# Fitting a helical minibinder to FlgB

The binder discussed here covered a long, mostly helical surface of FlgB, a rod protein of the bacterial flagellar basal body. That surface mixed alanines and larger hydrophobic side chains with polar and charged ones.

Target sequence: MIDHILGSDNYQLSLKLLDAAALRHQAIATNLANAETPGFKRIDLAPTFEQQLADHMRNPSNGSIDSIRPTLAQDPTARSEREDGNNVEIDRELLEMNRNALEYQFLTQYASDSIKRLKTAITGRVS

Starting minibinder, 63 residues: NDEVIRLIKQVENMLKMSLKALKKVYKKAKKRGDKRRMKKTYKNGKKQIKSAKKSIKTLKSAL

Co-folded model of the target and the binder:
């Protein structure tokens, strides 16, 4: 996922990915809160979000990046389901939380560097 | 920008909710006697949330 950002060429993309990372954290928190709720199925980012972003990057003139919104959906790739119908695996959710936190770190640093470059390009006088 | 400031606040709120959920799961694991198994994963998750908060502070200082 991070590889699709490539360089400093799209600040708006980094903000969109931060929004997605925030939603993924919300999904993970919801999954953890419902880890013992009978019948609960884990949620995650809808799998088409990354595909939609990749398609936009190949053809940026074909649409607005603002129309590509991260959404949450039931995870169709869940590995196992317990007797009560719940498919949340706490160990998996904690690992996904760790991975998502690393994505936050990368994306916020990237956005911060982009803002600093923009301020410098505009002028040092306004800082 | 104003858009970045709103996003930062959204991310901070989500990190607080994630930490709250992590603590809730750990408390349940403690009650069930699963504390040892979950202890390292819980500590690592909390550490990663702290690191994400630090990264957000860096972004805020860039504004």
């Amino acid at each position: 996922m991070i590889d699709h950002i490539l360089g400093s060429d799209n600040y708006q993309l980094s903000l969109k990915l931060l929004d997605a990372a925030a939603l993924r954290h919300q999904a993970i928190a919801t999954n953890l809160a419902n880890a013992e709720t009978p019948g609960f199925k884990r949620i995650d980012l809808a799998p088409t979000f990354e595909q939609q972003l990749a398609d936009h990057m190949r053809n940026p003139s074909n649409g607005s990046i603002d129309s590509i919104r991260p959404t949450l959906a039931q995870d169709p790739t869940a590995r196992s389901e317990r007797e009560d119908g719940n498919n949340v695996e706490i160990d998996r959710e904690l690992l996904e939380m760790n991975r998502n936190a690393l994505e936050y770190q990368f994306l916020t640093q990237y956005a911060s560097d982009s803002i600093k470059r923009l301020k410098t390009a505009i002028t040092g006088r306004v800082s | 920008n104003d858009e970045v400031i709103r996003l930062i606040k959204q991310v901070e709120n989500m990190l607080k909710m994630s930490l709250k959920a992590l603590k809730k799961v750990y408390k349940k694991a403690k009650k069930r006697g699963d504390k040892r198994r979950m202890k390292k994963t819980y500590k690592n998750g909390k550490k990663q949330i702290k690191s994400a908060k630090k990264s957000i502070k860096t972004l805020k200082s860039a504004l």

All structures and changes in binding came from computation, and none was measured. Each round made one or more replacements in the parent sequence, meaning the best design up to that point, and was judged against it. Replacements always refer to the binder.

## 1. Q48L

Q48, in the binder's second helix, became a leucine. The starting design could not be placed reliably on FlgB, so the glutamine had no known partners.

Predicted binding stayed about the same, and the parent sequence was kept. Trading an amide for a hydrophobic group of similar size still left the binder without a defined position.

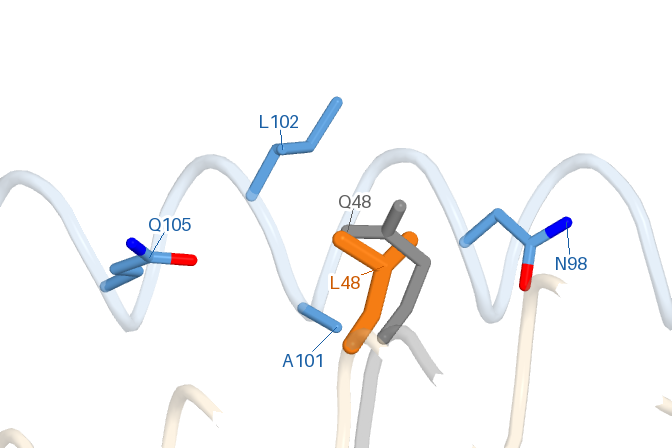
Q48L beside target N98, A101, L102 and Q105, with the old side chain in gray, the new one in orange and target residues in blue. Dashes in these pictures mark polar contacts in a single prediction; the text goes by what most predictions agree on, which may be fewer bonds.

## 2. G45T/Q48F

This round put a threonine at G45 and an aromatic ring at Q48, about a turn apart on helix 2. Neither original residue had contacts that could be trusted.

The pair brought no appreciable predicted gain or loss and was dropped. The binding mode remained uncertain, so phenylalanine at position 48 had done no more to settle it than leucine.

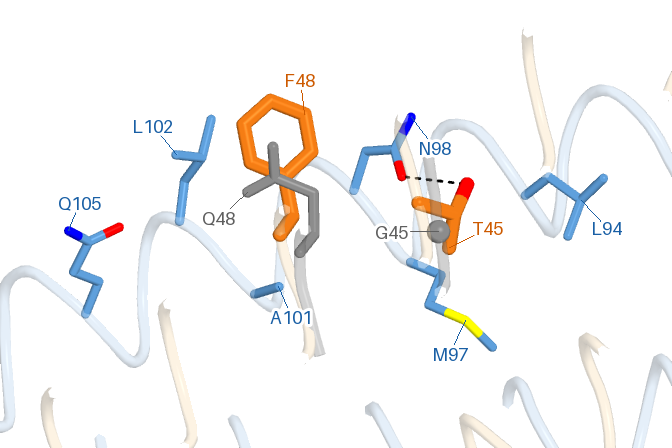
G45T/Q48F with target L94, M97, N98, A101, L102 and Q105.

## 3. V4W/T41Y

Large aromatics replaced V4, near the start of helix 1, and T41, in helix 2. What the old side chains touched was again unknown.

The variant was about as good a predicted binder as the parent sequence, which stayed. Tryptophan and tyrosine often anchor interfaces, but no convincing complex emerged with them here.

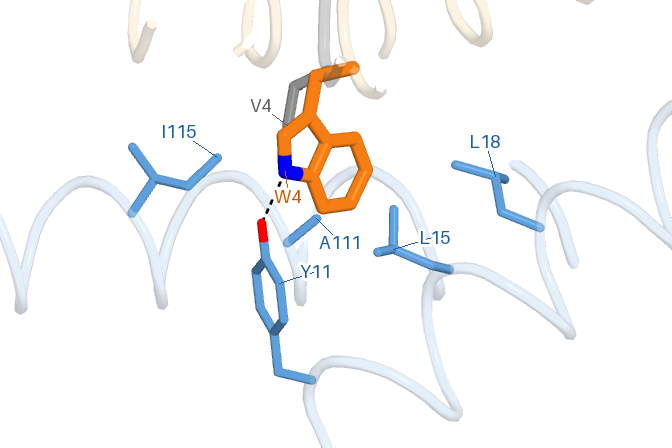
V4W with target Y11, L15, L18, A111 and I115.

## 4. K28R

K28 in helix 1, also without an assignable partner, became arginine. This kept the positive charge while adding hydrogen-bond donors.

The modelled interaction was essentially unchanged, and the lysine was retained. With the binder's placement still unresolved, there were no contacts to interpret.

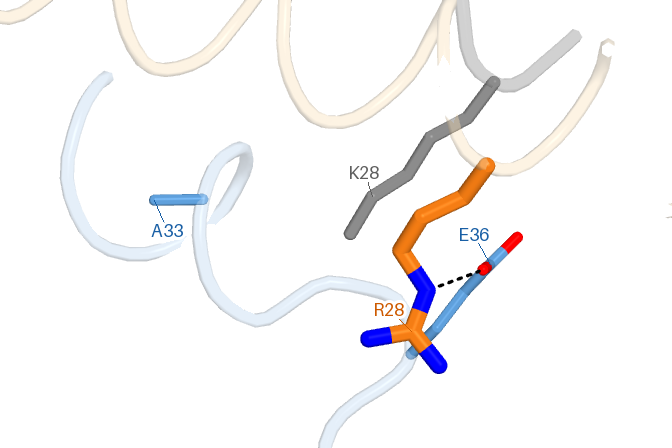
K28R near target A33 and E36.

## 5. I56V

I56V removed a carbon from a branched hydrophobic side chain in helix 2. The isoleucine had no dependable contacts.

The prediction hardly moved, so the starting design remained the parent sequence. Valine left the complex just as poorly defined.

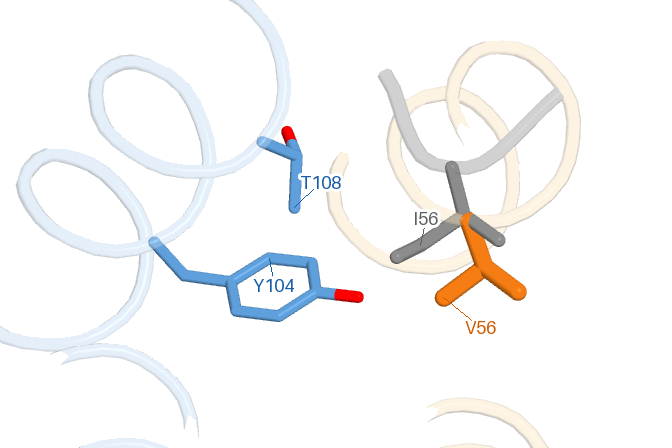
I56V next to target Y104 and T108.

## 6. L7Y

A bulkier, more polar tyrosine took the place of L7 in helix 1, whose neighbours on the target were likewise undetermined.

The result was a predicted loss, and leucine stayed. Neither design had a trustworthy arrangement on FlgB, so contacts could not explain the difference.

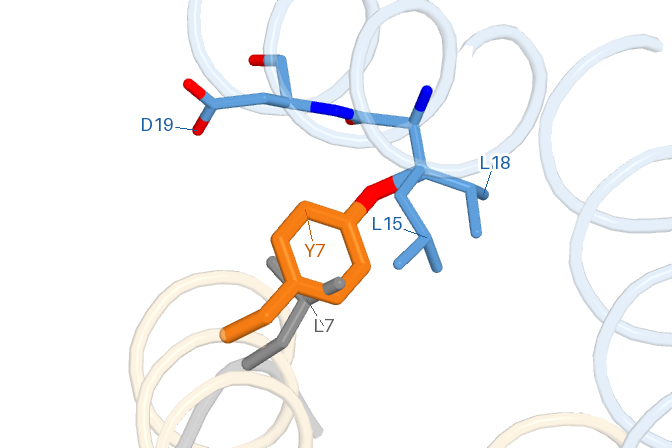
L7Y alongside target L15, L18 and D19.

## 7. M14A/T41K

M14 in helix 1 was shortened to alanine, and T41 in helix 2 became a positively charged lysine. Neither had established partners in the parent sequence.

Together they gave a large predicted gain, and this design became the parent sequence. The binder now had a defined position. Its A14 rested against target A22, while K41 formed a salt bridge with target D91 and lay against L94.

Removing the long methionine may have let helix 1 approach the target, and lysine suited a spot where an acid adjoined a hydrophobic residue. The tyrosine tried at position 41 in round 3 could not have supplied that charge. Neither replacement was tested alone, however, so the credit could not be divided.

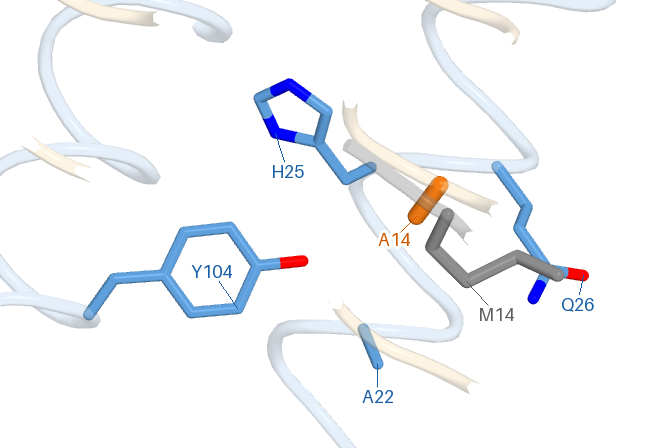
M14A with target A22, H25, Q26 and Y104.

## 8. V25S/N44Y

V25 in helix 1, which leaned on target L32, became serine. N44 in helix 2, which only grazed target N98, became tyrosine.

This was a poorer predicted binder and was discarded. S25 no longer met target L32 and merely brushed I90, while Y44 settled against target N98. Binder M38 and I56 picked up contacts with target I90 and Y104, respectively, but binder L15 left Y104 and R37 lost its salt bridge to target D91.

The lost hydrophobic contacts and charge pairing may have outweighed the additions, though either replacement could have been responsible.

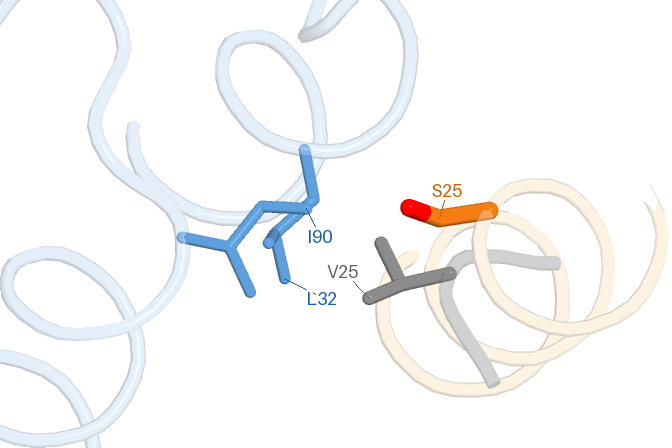
V25S near target L32 and I90.

## 9. Q10F/V11D

Neighbouring positions in helix 1 changed in opposite directions, Q10 to a hydrophobic ring and V11 to an acid. Q10 had hydrogen-bonded to target D19 and touched A22, and V11 had sat against target Y104.

Predicted binding came out about even, leaving the parent sequence in place. F10 gave up the hydrogen bond but spread across target A22, L23 and Q26. D11 touched target A22 and Y104 and hydrogen-bonded to H25 and Y104. Among other shifts, binder A14 reached target Q26, while binder L7 lost target L15 and S18 lost its bond to target H25. One set of interactions had apparently been traded for another of similar worth.

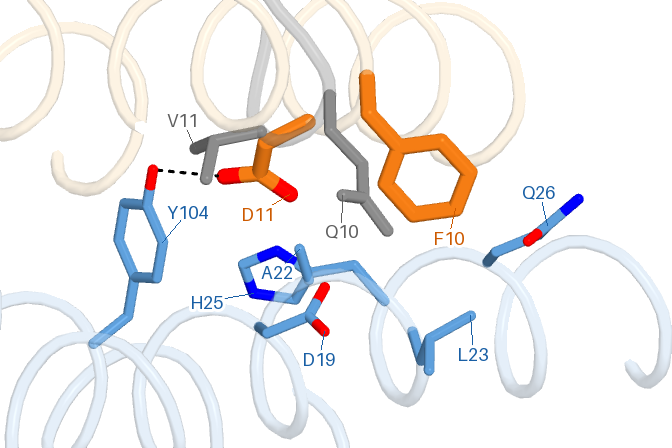
Q10F/V11D with target D19, A22, L23, H25, Q26 and Y104.

## 10. A21G

A21G removed the helix 1 methyl group that nestled against target A29 and L32.

The modelled interaction got weaker, so alanine was kept. Glycine retained only a marginal contact with target L32. The likely cost was lost hydrophobic contact, perhaps compounded by glycine's tendency to destabilize helices.

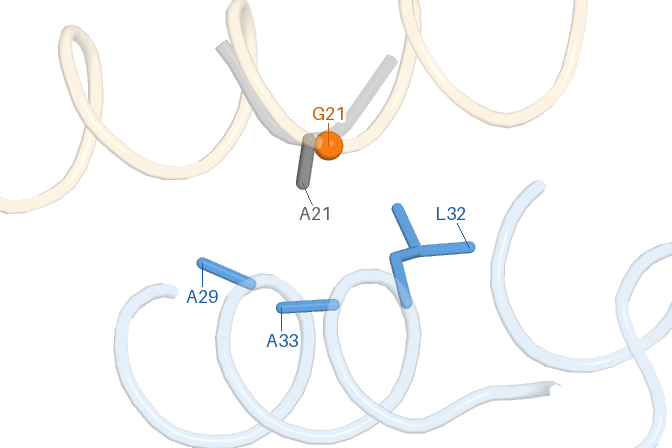
A21G facing target A29, L32 and A33.

## 11. K28R/G45S

K28R returned, this time with a serine at G45. In the parent sequence, K28 lay against target E36 and formed a salt bridge with it, while G45 scarcely reached target N98.

A predicted gain followed, and both replacements were carried forward. R28 kept the same kinds of contact with E36, and S45 hydrogen-bonded to N98. Farther along helix 2, S55 gained a hydrogen bond to target T108.

Serine offered a plausible explanation, since its hydroxyl could span a short gap to the target's amide. Arginine could also have contributed, because its neutral result in round 4 came from a design with no settled binding mode.

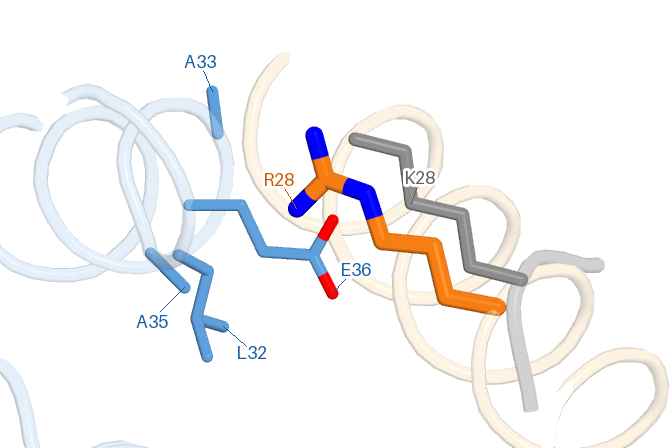
K28R with target L32, A33, A35 and E36.

## 12. A21E

Binder A21, still in contact with target A29 and L32, was replaced by a longer, negatively charged glutamate.

There was no clear change in predicted binding, and the parent sequence stood. E21 kept both contacts and also reached target A33, without forming a salt bridge. Taken with A21G, this suggested that the carbon nearest the backbone did the useful work and extra length added little.

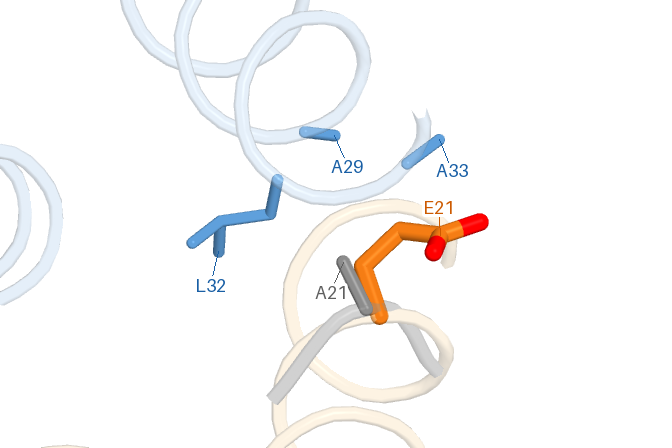
A21E beside target A29, L32 and A33.

## 13. V11G

V11G removed the helix 1 side chain that now touched target L18 and Y104.

The modelled interaction got much stronger, making this the new parent sequence. G11 itself only skimmed target A22 and Y104. Elsewhere, binder V4 gained contact with target I115, and R6 formed a salt bridge with target D19. Less favorably, binder E3 came near the like-charged D19, and binder A52 lost contact with Y104.

Valine may have acted as a spacer that kept the start of helix 1 from settling onto FlgB. That reading also fitted round 9, where the similarly sized aspartate, paired with Q10F, brought no predicted gain.

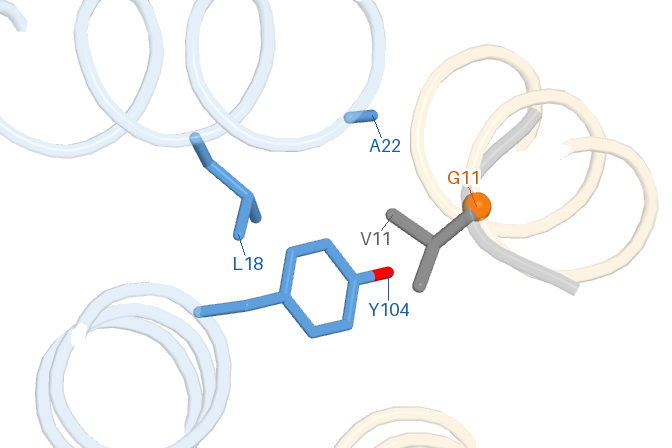
V11G with target L18, A22 and Y104.

## 14. L59S

Near the end of helix 2, L59 was tucked against target A111 and S112. It became a small, polar serine.

The predicted loss was large, and leucine was retained. S59 had a backbone hydrogen bond to target S112 but none of the former packing. Helix 1 was affected too: binder V4 lost target L15 and R6 lost its salt bridge to D19, although L7 and G11 gained backbone hydrogen bonds to target Y104. The leucine's bulk probably helped position this end of both helices.

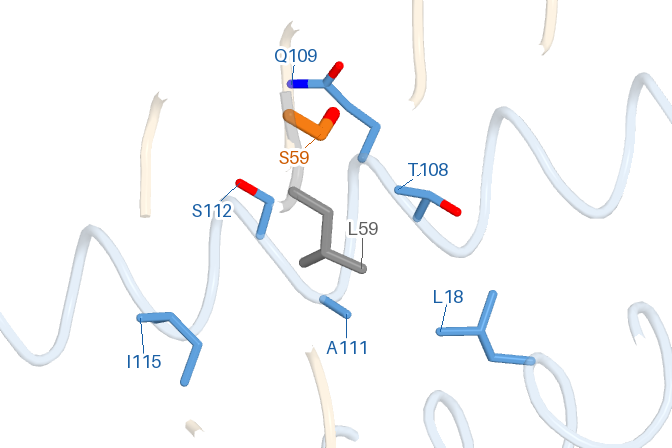
L59S among target L18, T108, Q109, A111, S112 and I115.

## 15. A21K/L59A

Lysine replaced A21, which touched target A29. Alanine replaced L59, the partner of target A111 and S112.

This variant was a far poorer predicted binder and was not kept. K21 reached target A29, L32 and A33, much as glutamate had. A59, like serine, was left with a backbone hydrogen bond to S112, and the salt bridge from binder R6 to target D19 again disappeared.

The resemblance to round 14 pointed to missing bulk at position 59 more than to serine's polarity, though a cost from A21K could not be excluded.

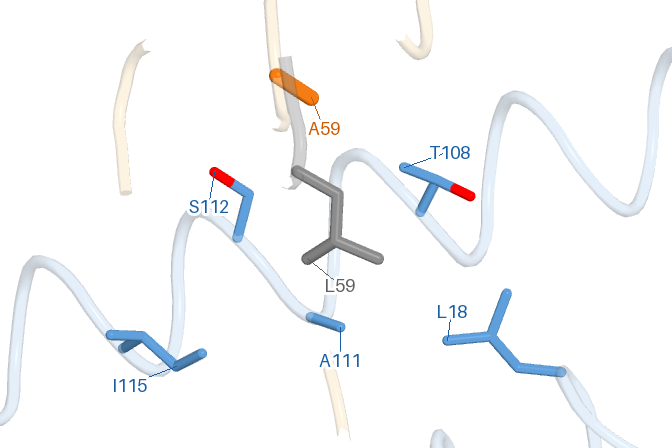
L59A among target L18, T108, A111, S112 and I115.

## 16. S18A/R32E

S18A removed a hydroxyl that hydrogen-bonded to target H25. R32E reversed the charge of a residue that formed a salt bridge with target E36.

Predicted binding held roughly level, and the parent sequence was unchanged. A18 lightly touched target A29 and M97, while E32 sat near the like-charged E36. Binder K41 added packing against target D91, and M38 lost target L94.

The two original polar interactions may have been worth little, particularly with binder R28 still available to E36. Opposing effects of the replacements could also have cancelled.

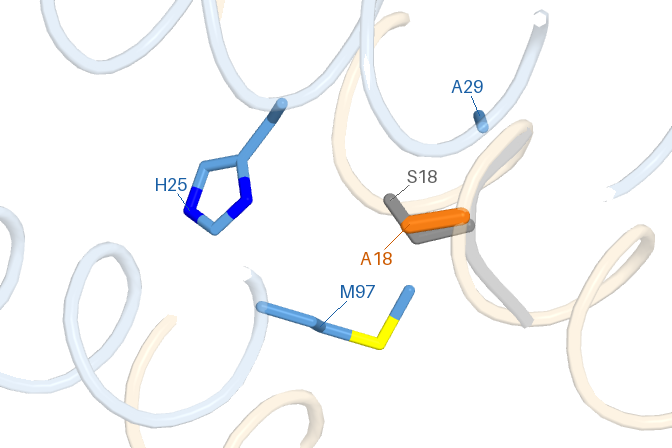
S18A near target H25, A29 and M97.

## What FlgB wants from a binder

The best design came from round 13 and carried V11G/M14A/K28R/T41K/G45S. It was a far better predicted binder than the start, with a confidently modelled interface.

Final sequence: NDEVIRLIKQGENALKMSLKALKKVYKRAKKRGDKRRMKKKYKNSKKQIKSAKKSIKTLKSAL

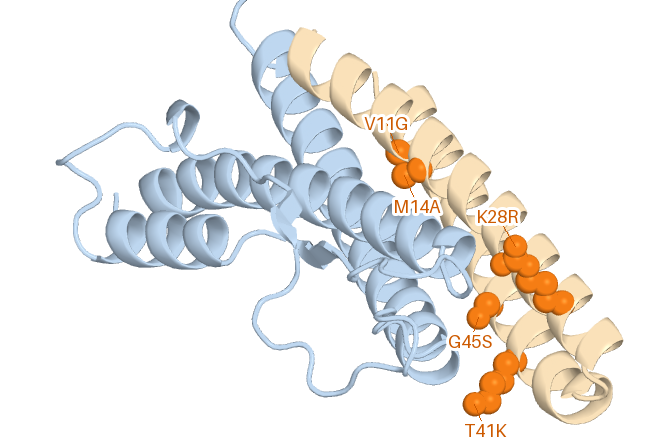
The whole final complex, with the target in pale blue, the binder in pale orange and side chains that differ from the start as orange spheres.

Along helix 1, the predictions favored small residues facing target A22: glycine at binder position 11 and alanine at 14, although only the glycine was tested alone. Position 21 needed at least a methyl group against target A29, and glutamate was tolerated there. Hydrophobic contacts flanked this stretch, with binder V4 and L7 on target L15 and binder V25 on target L32.

Along helix 2, the clearest preference was for leucine's hydrophobic bulk at position 59, against target A111 and S112. The favored design also placed lysine at 41 opposite target D91 and a small hydrogen-bonding serine at 45 opposite N98, while R28 in helix 1 paired with target E36. Each of these three arrived with another replacement, so their individual value remained uncertain.

The predictions argued against shrinking L59, putting glycine at 21, combining V25S with N44Y and, without a structural explanation, putting tyrosine at 7. No variant with an added aromatic gave a predicted gain. Overall they favored little bulk where the helices passed close together, with hydrophobic side chains and matching polar groups on either side.